# Side-chain substitutions in a minibinder against Paenibacillus GreA

The binding site on transcription elongation factor GreA from Paenibacillus posed a mixed chemical problem. Acidic side chains, which are costly to bury without polar partners, lay beside exposed aromatic, aliphatic and proline residues that offered nonpolar packing. A 70-residue helical minibinder had to accommodate both.

Target sequence, possibly a single domain: MSHSPLDSARMQLIHQLVYFDEERFHILDNYFANERTKKIGEQFVEDYTRTLESIIANFEEESLHSVALIGSRVQTLDEGFEDSYTIVFPHQADPDRNQISFLAPFGFQLLLASQDESRTIETPIGSSNVQVRQVKYVNMGEPYDKPRL

Starting binder: MTEEQKSIIKEAYFEIKKLGDKKEAVEYMKKLDKLTLILLKDYIKGMIDFIDGNSKYWKEILEEIDKLIK

Folding the sequences together gives this model.
């Protein structure tokens, strides 16, 4: 039986839940190591996995595209400048193709944004108000770089 | 940094990104004054980290800015 794009997307989100369950402490210890960032990392894992569970449980195409996930393409508007980024796991990162890691500061700040939401993004030259114009899951959210059974 | 400087630097960054070609980017950057190039260099360095950048393109752009600044 072939998988539809939606079936493949749902499977990737399930794999992400497993990934965060298995890698929670590694992620926190390596990327959110000090007291201030540790609280941010813990809150992110809670909010993101709760969102994944909700989308997986009530899986519909509208829910899948409702917020920026790891594997989503996000179209942005920053003071008249439009761009498009795909948020991915680190092994898929390729800045020259606008594939940014969810652990990169920009990618991290875009997670869970909804269409038409404006966010204050902390950039190297200060805060910027970035509007999220479109969110679409594009099946780039597989956490493992090799197949798992 | 003034708001005007931030706007000029952002415009330059997005134009260079849109060009996506080193030779065209160099021709664009030749039109910028040295202060703008210095600020743009610092901005690009920060953006590489901000995007988690192992970007070949932006590293090449930084090398070209260094040539233009000296």
């Amino acid at each position: 039986m072939s998988h539809s794009p939606l079936d493949s997307a749902r499977m990737q989100l399930i794999h992400q839940l497993v990934y965060f369950d298995e890698e929670r402490f590694h992620i926190l210890d390596n990327y959110f190591a000090n007291e201030r960032t540790k609280k941010i990392g813990e809150q992110f894992v809670e909010d993101y996995t709760r969102t994944l569970e909700s989308i997986i449980a009530n899986f519909e195409e509208e829910s899948l595209h409702s917020v920026a996930l790891i594997g989503s393409r996000v179209q942005t508007l920053d003071e008249g400048f439009e761009d498009s980024y795909t948020i991915v796991f680190p092994h898929q990162a390729d800045p020259d193709r606008n594939q940014i890691s969810f652990l990169a500061p920009f990618g991290f700040q875009l997670l869970l944004a909804s269409q038409d939401e404006s966010r204050t993004i902390e950039t190297p030259i200060g805060s910027s108000n970035v509007q999220v114009r479109q969110v679409k899951y594009v099946n780039m959210g597989e956490p493992y770089d090799k197949p798992r059974l | 940094m003034t708001e005007e400087q931030k706007s000029i630097i952002k415009e330059a960054y997005f134009e260079i990104k849109k060009l996506g070609d080193k030779k065209e980017a160099v021709e664009y950057m030749k039109k910028l004054d040295k202060l703008t190039l210095i600020l743009l260099k610092d901005y690009i360095k920060g953006m590489i980290d901000f995007i988690d950048g192992n970007s070949k393109y932006w590293k090449e752009i930084l090398e070209e800015i260094d040539k233009l600044i000296k």

All structures and effects on binding were computed predictions, and none was measured. Each mutant was compared with the parent sequence, meaning the best design up to that point.

Initially, the binder's first helix faced target Asp78, Glu79, Phe81 and Asp83. Its third helix lay against target Pro105, Phe106, Pro124 and Ile125, and the following loop reached target Pro95 and Asp96.

## 1. F50W

F50W gave a predicted loss of binding. Binder Phe50, in helix 3, had packed against target Pro105, Phe106 and the stretch from Ile121 to Pro124, with a backbone hydrogen bond to Phe106. The mutant could not be placed reliably, perhaps because the indole was too large for this space.

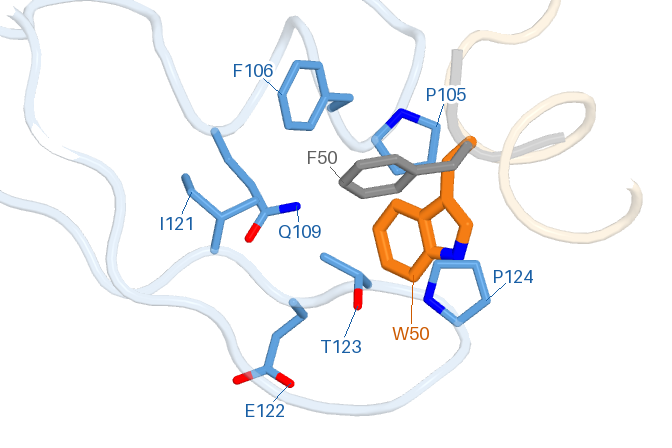
Close-up of F50W near target Pro105, Phe106 and Pro124, with the old side chain gray, the new one orange and target residues blue. Throughout, dashed lines are the polar contacts of just the one model drawn; a bond that most other predictions lack is treated as absent in the text.

## 2. K10E

K10E was expected to reduce affinity. Binder Lys10, in helix 1, had formed salt bridges with target Asp78 and Glu79, hydrogen-bonded to Ser128 and packed on Ile125. No dependable binding mode emerged, plausibly because the new carboxylate was repelled by the acidic pair.

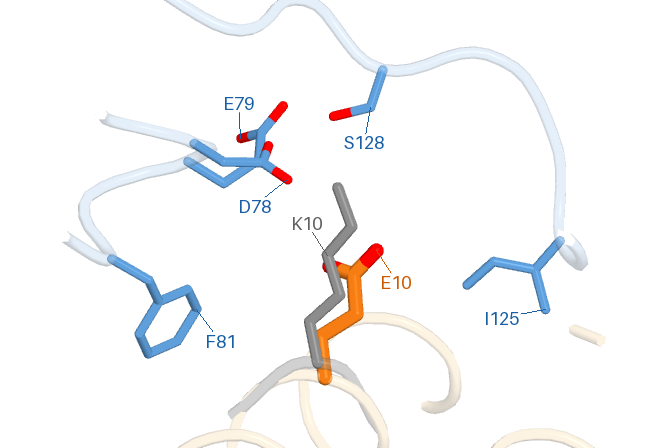
K10E near target Asp78, Glu79, Ile125 and Ser128.

## 3. F50A

With F50A, predicted binding was essentially unchanged, and the parent sequence was kept. Binder Ala50 preserved the backbone hydrogen bond to target Phe106 but none of the ring's packing, and binder Lys17 lost its hydrogen bond to target Tyr85. The phenyl ring apparently gave little net benefit despite its extensive contacts.

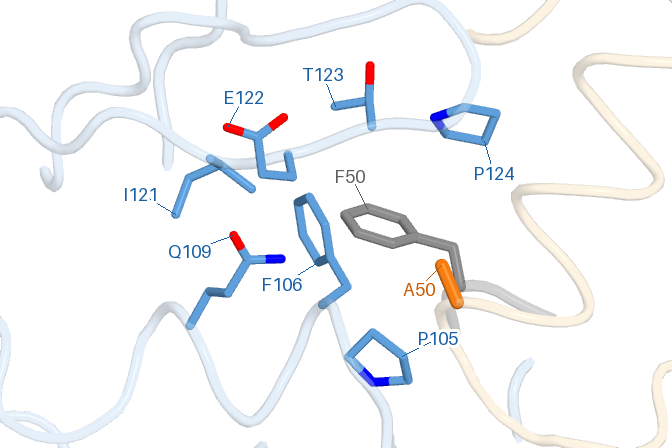
F50A near target Pro105, Phe106 and Pro124.

## 4. K10H/I51K

K10H/I51K scored about level with the parent sequence and was not retained. Binder His10 gave up the salt bridges but hydrogen-bonded to target Asp78 and packed on Asp78 and Phe81. In helix 3, binder Lys51 traded packing on target Ile100 for contact with Phe106 and Tyr85, including a hydrogen bond to the latter. New interactions may have offset those lost.

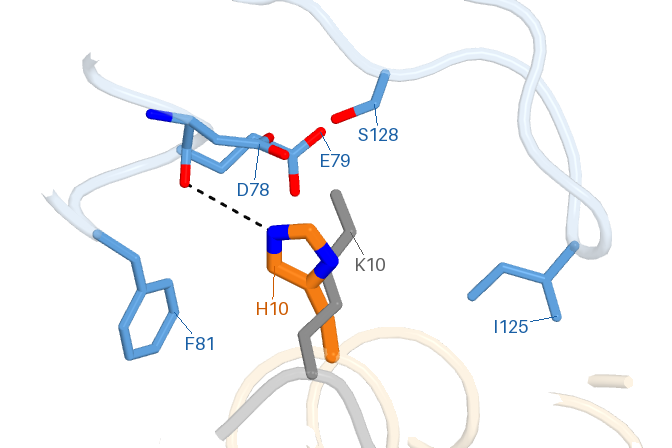
K10H near target Asp78, Glu79 and Phe81.

## 5. K10W/E11F

Predicted binding was reduced by K10W/E11F. The pair replaced binder Lys10, partner of target Asp78 and Glu79, and Glu11, which had packed on target Phe81. The resulting complex was uncertain. Bulky, uncharged rings may have suited this acidic surface poorly, though neither substitution was tested alone.

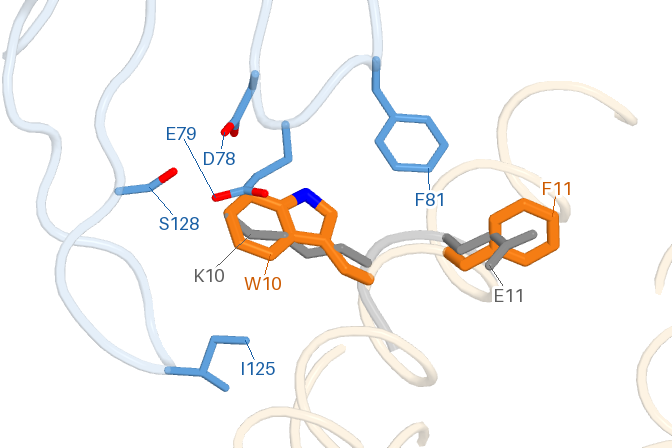
K10W/E11F near target Asp78, Glu79 and Phe81.

## 6. G53F

G53F was predicted to be harmful. Binder Gly53, in the loop after helix 3, had made no persistent target contact, and the mutant's placement was unresolved. Glycine permits backbone angles that other residues disfavor, so phenylalanine may have distorted the turn.

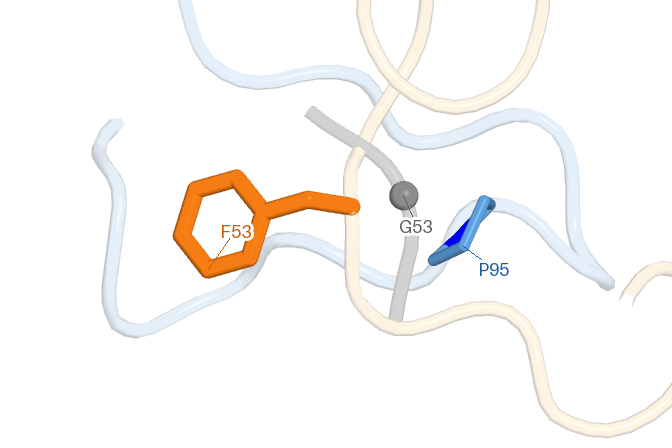
G53F near target Pro95.

## 7. K17G/F50Y

A large predicted loss followed K17G/F50Y, and no credible docking was obtained. Binder Lys17, in helix 1, had formed a salt bridge with target Asp83 and hydrogen bonds to Tyr85 and Asn98. Glycine could supply neither and tends to weaken helices, while binder Tyr50 added a hydroxyl to a ring that had occupied a largely nonpolar site. Either could have been responsible.

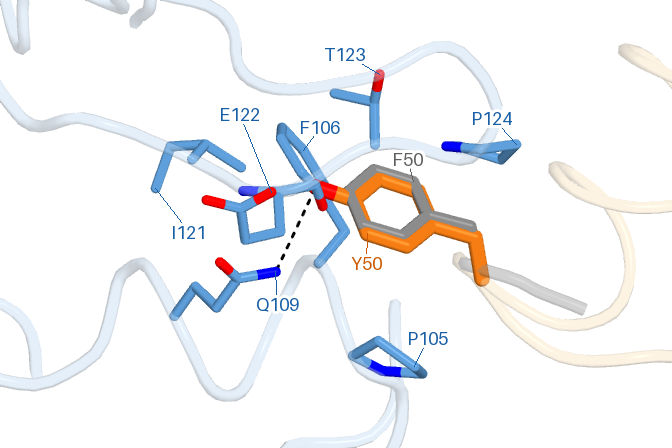
F50Y near target Pro105, Phe106 and Pro124.

## 8. Y43H/S55A

Y43H/S55A scored below the parent sequence. Binder Tyr43, in helix 3, had packed on target Ile125, while loop residue Ser55 had touched target Pro95 and hydrogen-bonded to Asp96. The mutant's orientation was uncertain, but a smaller, more polar ring or the missing serine hydroxyl could each have contributed.

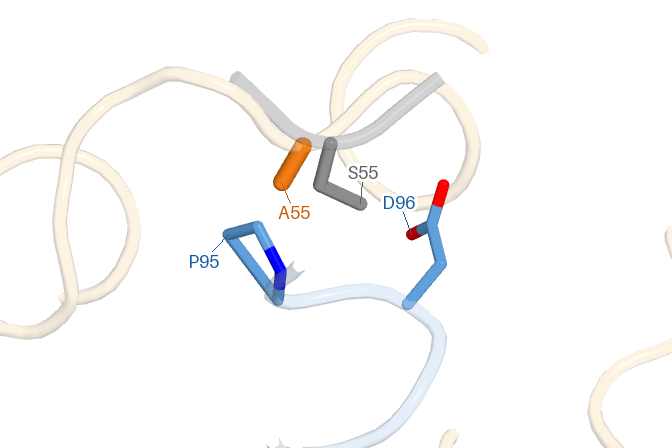
S55A near target Pro95 and Asp96.

## 9. F14Y/K17L

F14Y/K17L was expected to reduce affinity sharply and yielded no trustworthy complex. Binder Phe14, in helix 1, had packed on target Phe81 and Asp83, and leucine could not reproduce the salt bridge from Lys17 to Asp83. Both mutants lacking Lys17 fared very poorly, suggesting that its charge mattered, although each carried a second substitution.

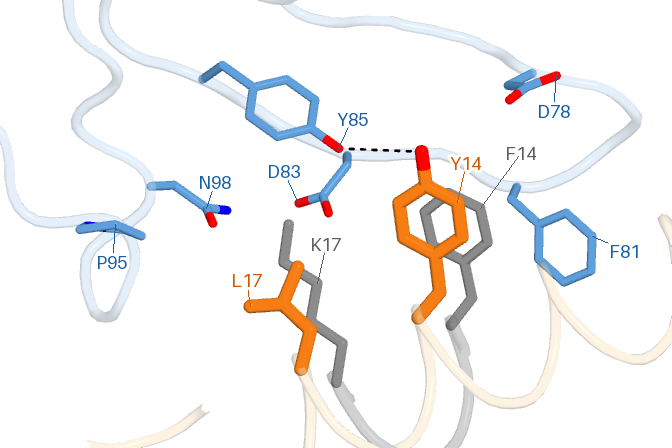
F14Y/K17L near target Phe81, Asp83, Tyr85 and Asn98.

## 10. F50M

F50M gave a predicted gain and became the parent sequence. Binder Met50 kept the packing on target Pro105, Phe106 and Pro124 and the backbone hydrogen bond, while giving up Ile121 to Thr123. Binder Tyr43 also gained contact with target Pro124. A flexible thioether may have fitted more comfortably than an aromatic ring while providing packing that alanine could not.

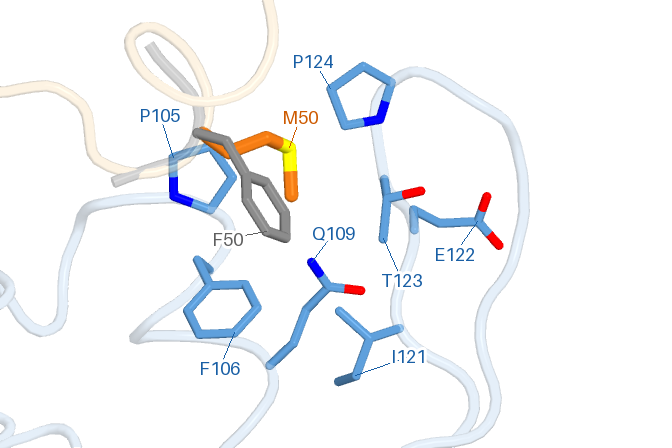
F50M near target Pro105, Phe106 and Pro124.

## 11. K56M

K56M was predicted to be harmless but was not adopted. At the start of helix 4, binder residue 56 hydrogen-bonded to target Asp96 through its backbone both before and after, which probably explained why the side chain mattered little.

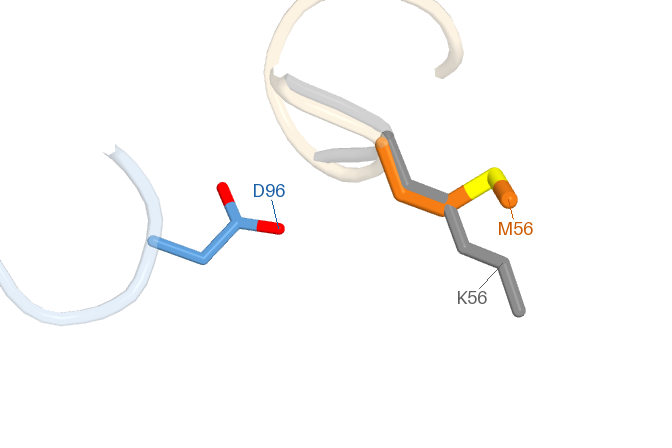
K56M near target Asp96.

## 12. F14K

For F14K, predicted binding was reduced. Binder Lys14 still touched target Phe81 but lost the contact with Asp83 and formed no salt bridge. Binder Lys10 also lost the packing on Phe81 that it had in the parent sequence. The ring's shape seemed more useful here than another positive charge.

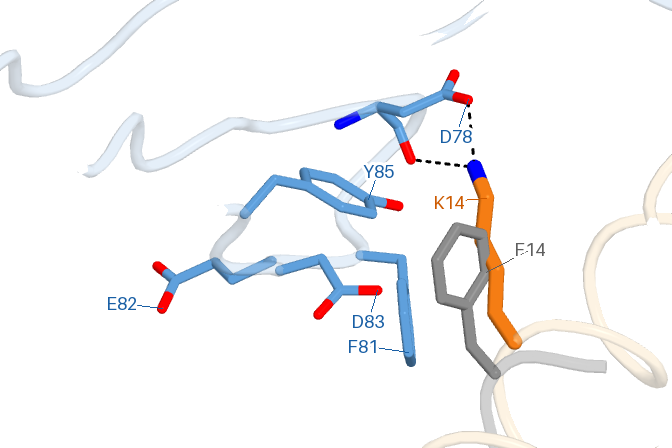
F14K near target Phe81 and Asp83.

## 13. I51M

I51M was expected to enhance affinity and was carried forward alongside F50M. In the parent sequence, binder Ile51 had packed on target Pro95 and Ile100, whereas Met51 touched only Ile100. The contacts therefore did not explain the gain, although an unbranched side chain may have sat more easily in the helix.

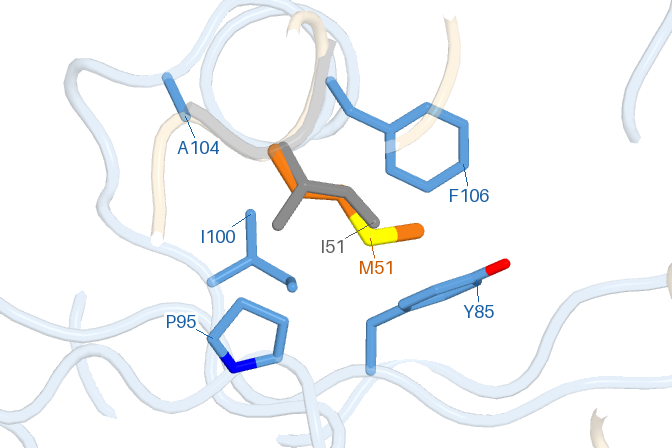
I51M near target Pro95, Ile100 and Phe106.

## 14. N54I/E63I

Predicted binding was improved by N54I/E63I, and both substitutions entered the parent sequence. Binder loop residue 54 only grazed target Pro95 before and after, and residue 63, in helix 4, never engaged the target consistently. Binder Met51, however, gained packing on target Tyr85 and Phe106. The benefit may thus have been indirect, and it could not be assigned to either substitution.

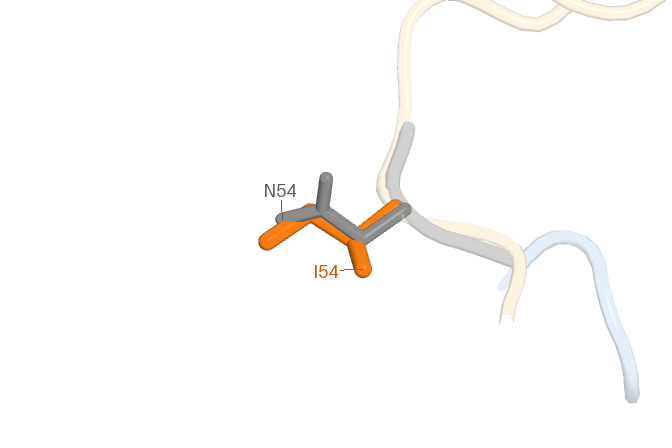
N54I, with no target residue near enough to be drawn.

## 15. Y43V

Y43V produced a predicted loss. Binder Tyr43 had spanned target Pro124 and Ile125, but valine reached only Ile125. Binder Lys10 and Glu11 also lost packing on target Phe81, and Phe14 on Asp83, despite new contacts elsewhere. The large ring may have helped to position both helices.

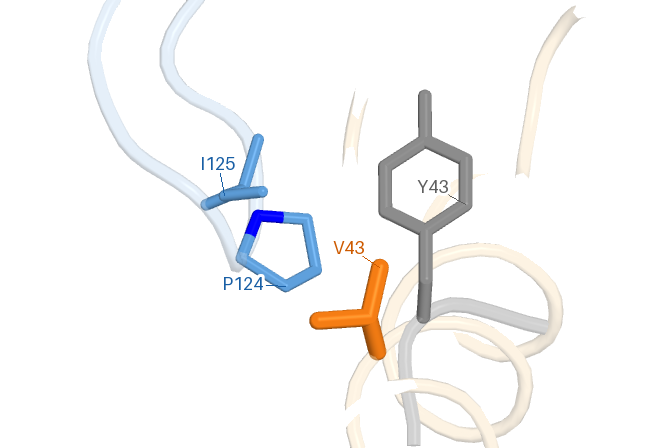
Y43V near target Pro124 and Ile125.

## 16. G46A

G46A scored below the parent sequence. Binder Gly46, in helix 3, had only brushed target Pro124. Alanine packed on it, but binder Tyr43 and Met47 lost their contacts with that proline, and Met51 lost target Pro95. Even a methyl group seemed enough to hold the helix away from its previous seat.

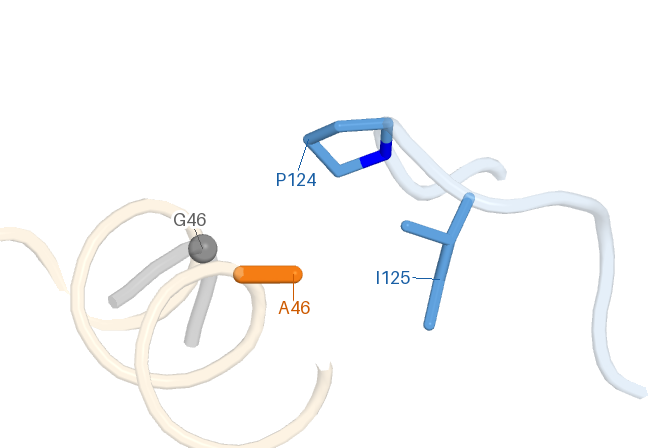
G46A near target Pro124 and Ile125.

## 17. D21N

D21N left predicted binding about the same and was not kept. This binder loop position made no lasting target contact as either residue, so its charge was probably of little consequence.

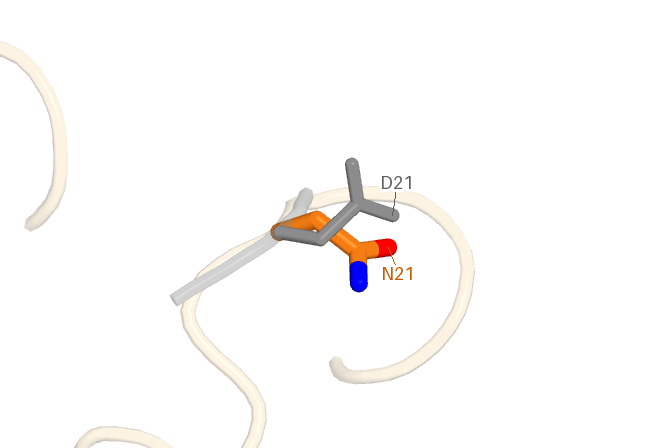
D21N, with no target residue within drawing range.

## 18. K45E

K45E brought no appreciable predicted change, and the parent sequence stood. Neither residue at this position in binder helix 3 engaged the target steadily. The charge reversal was tolerated, although binder Met51 lost its packing on target Tyr85.

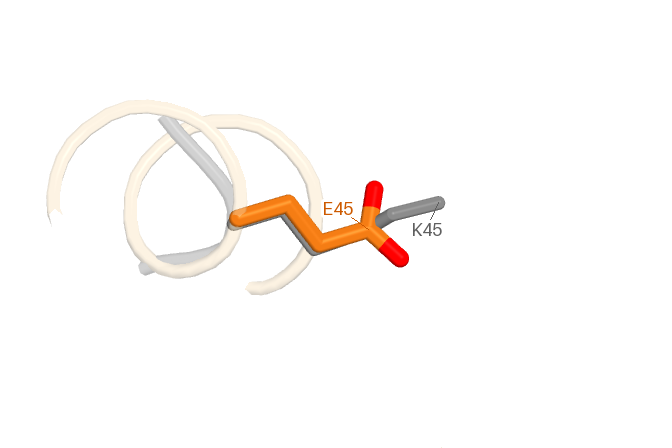
K45E, with no target residue close enough to show.

## 19. Y43I/M51L

Y43I/M51L was predicted to be very harmful. Binder Ile43 still touched target Pro124 and Ile125, while Leu51 kept target Ile100 and Phe106 but lost Tyr85 and Pro95. The hydrogen bonds from binder Lys17 to target Asn98 and from binder Ser55 to target Asp96 also disappeared. Shorter, branched side chains may have shifted the interface, but their separate effects were unknown.

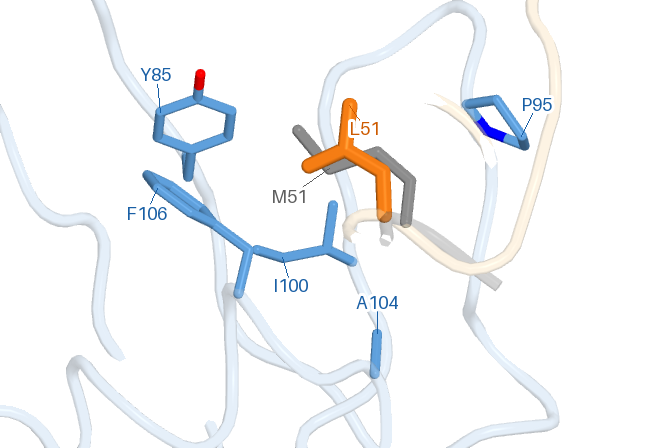
M51L near target Tyr85, Pro95, Ile100 and Phe106.

## The best design and the preferences of the site

The best design carried F50M/I51M/N54I/E63I. Its predicted binding was far better than that of the starting binder, and its interface was modelled with confidence.

Final binder: MTEEQKSIIKEAYFEIKKLGDKKEAVEYMKKLDKLTLILLKDYIKGMIDMMDGISKYWKEILIEIDKLIK

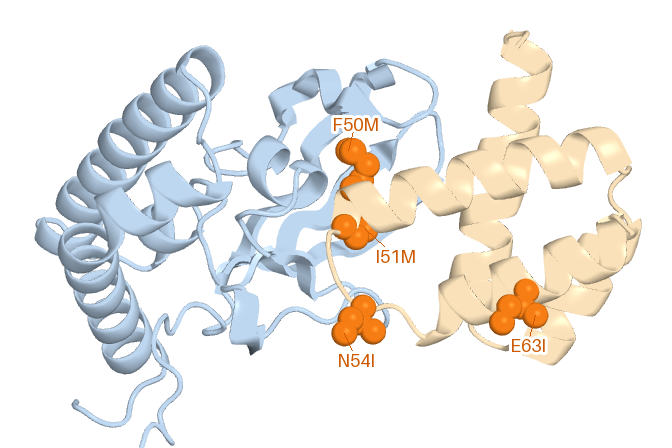
The whole final complex, with the target pale blue, the binder pale orange and side chains that differ from the start as orange spheres.

On binder helix 1, the predictions favored lysines at positions 10 and 17, facing target Asp78/Glu79 and Asp83 respectively, with Phe14 packed against target Phe81. Histidine at position 10 was tolerated together with I51K, and the evidence for Lys17 came only from double mutants.

On helix 3, they favored flexible, nonpolar methionines at position 50, against target Pro105, Phe106 and Pro124, and at position 51, against target Tyr85, Pro95, Ile100 and Phe106. Binder Tyr43 covered target Pro124 and Ile125, with Gly46 allowing a close approach. Binder Ser55 and the backbone of residues 56 and 57 hydrogen-bonded to target Asp96, and the Ile54/Ile63 pair appeared to help indirectly.

The predictions argued against an acid at binder position 10, lysine at 14, loss of the amine at 17, smaller residues at 43, a ring larger than phenyl at 50, and added bulk at Gly46 or Gly53.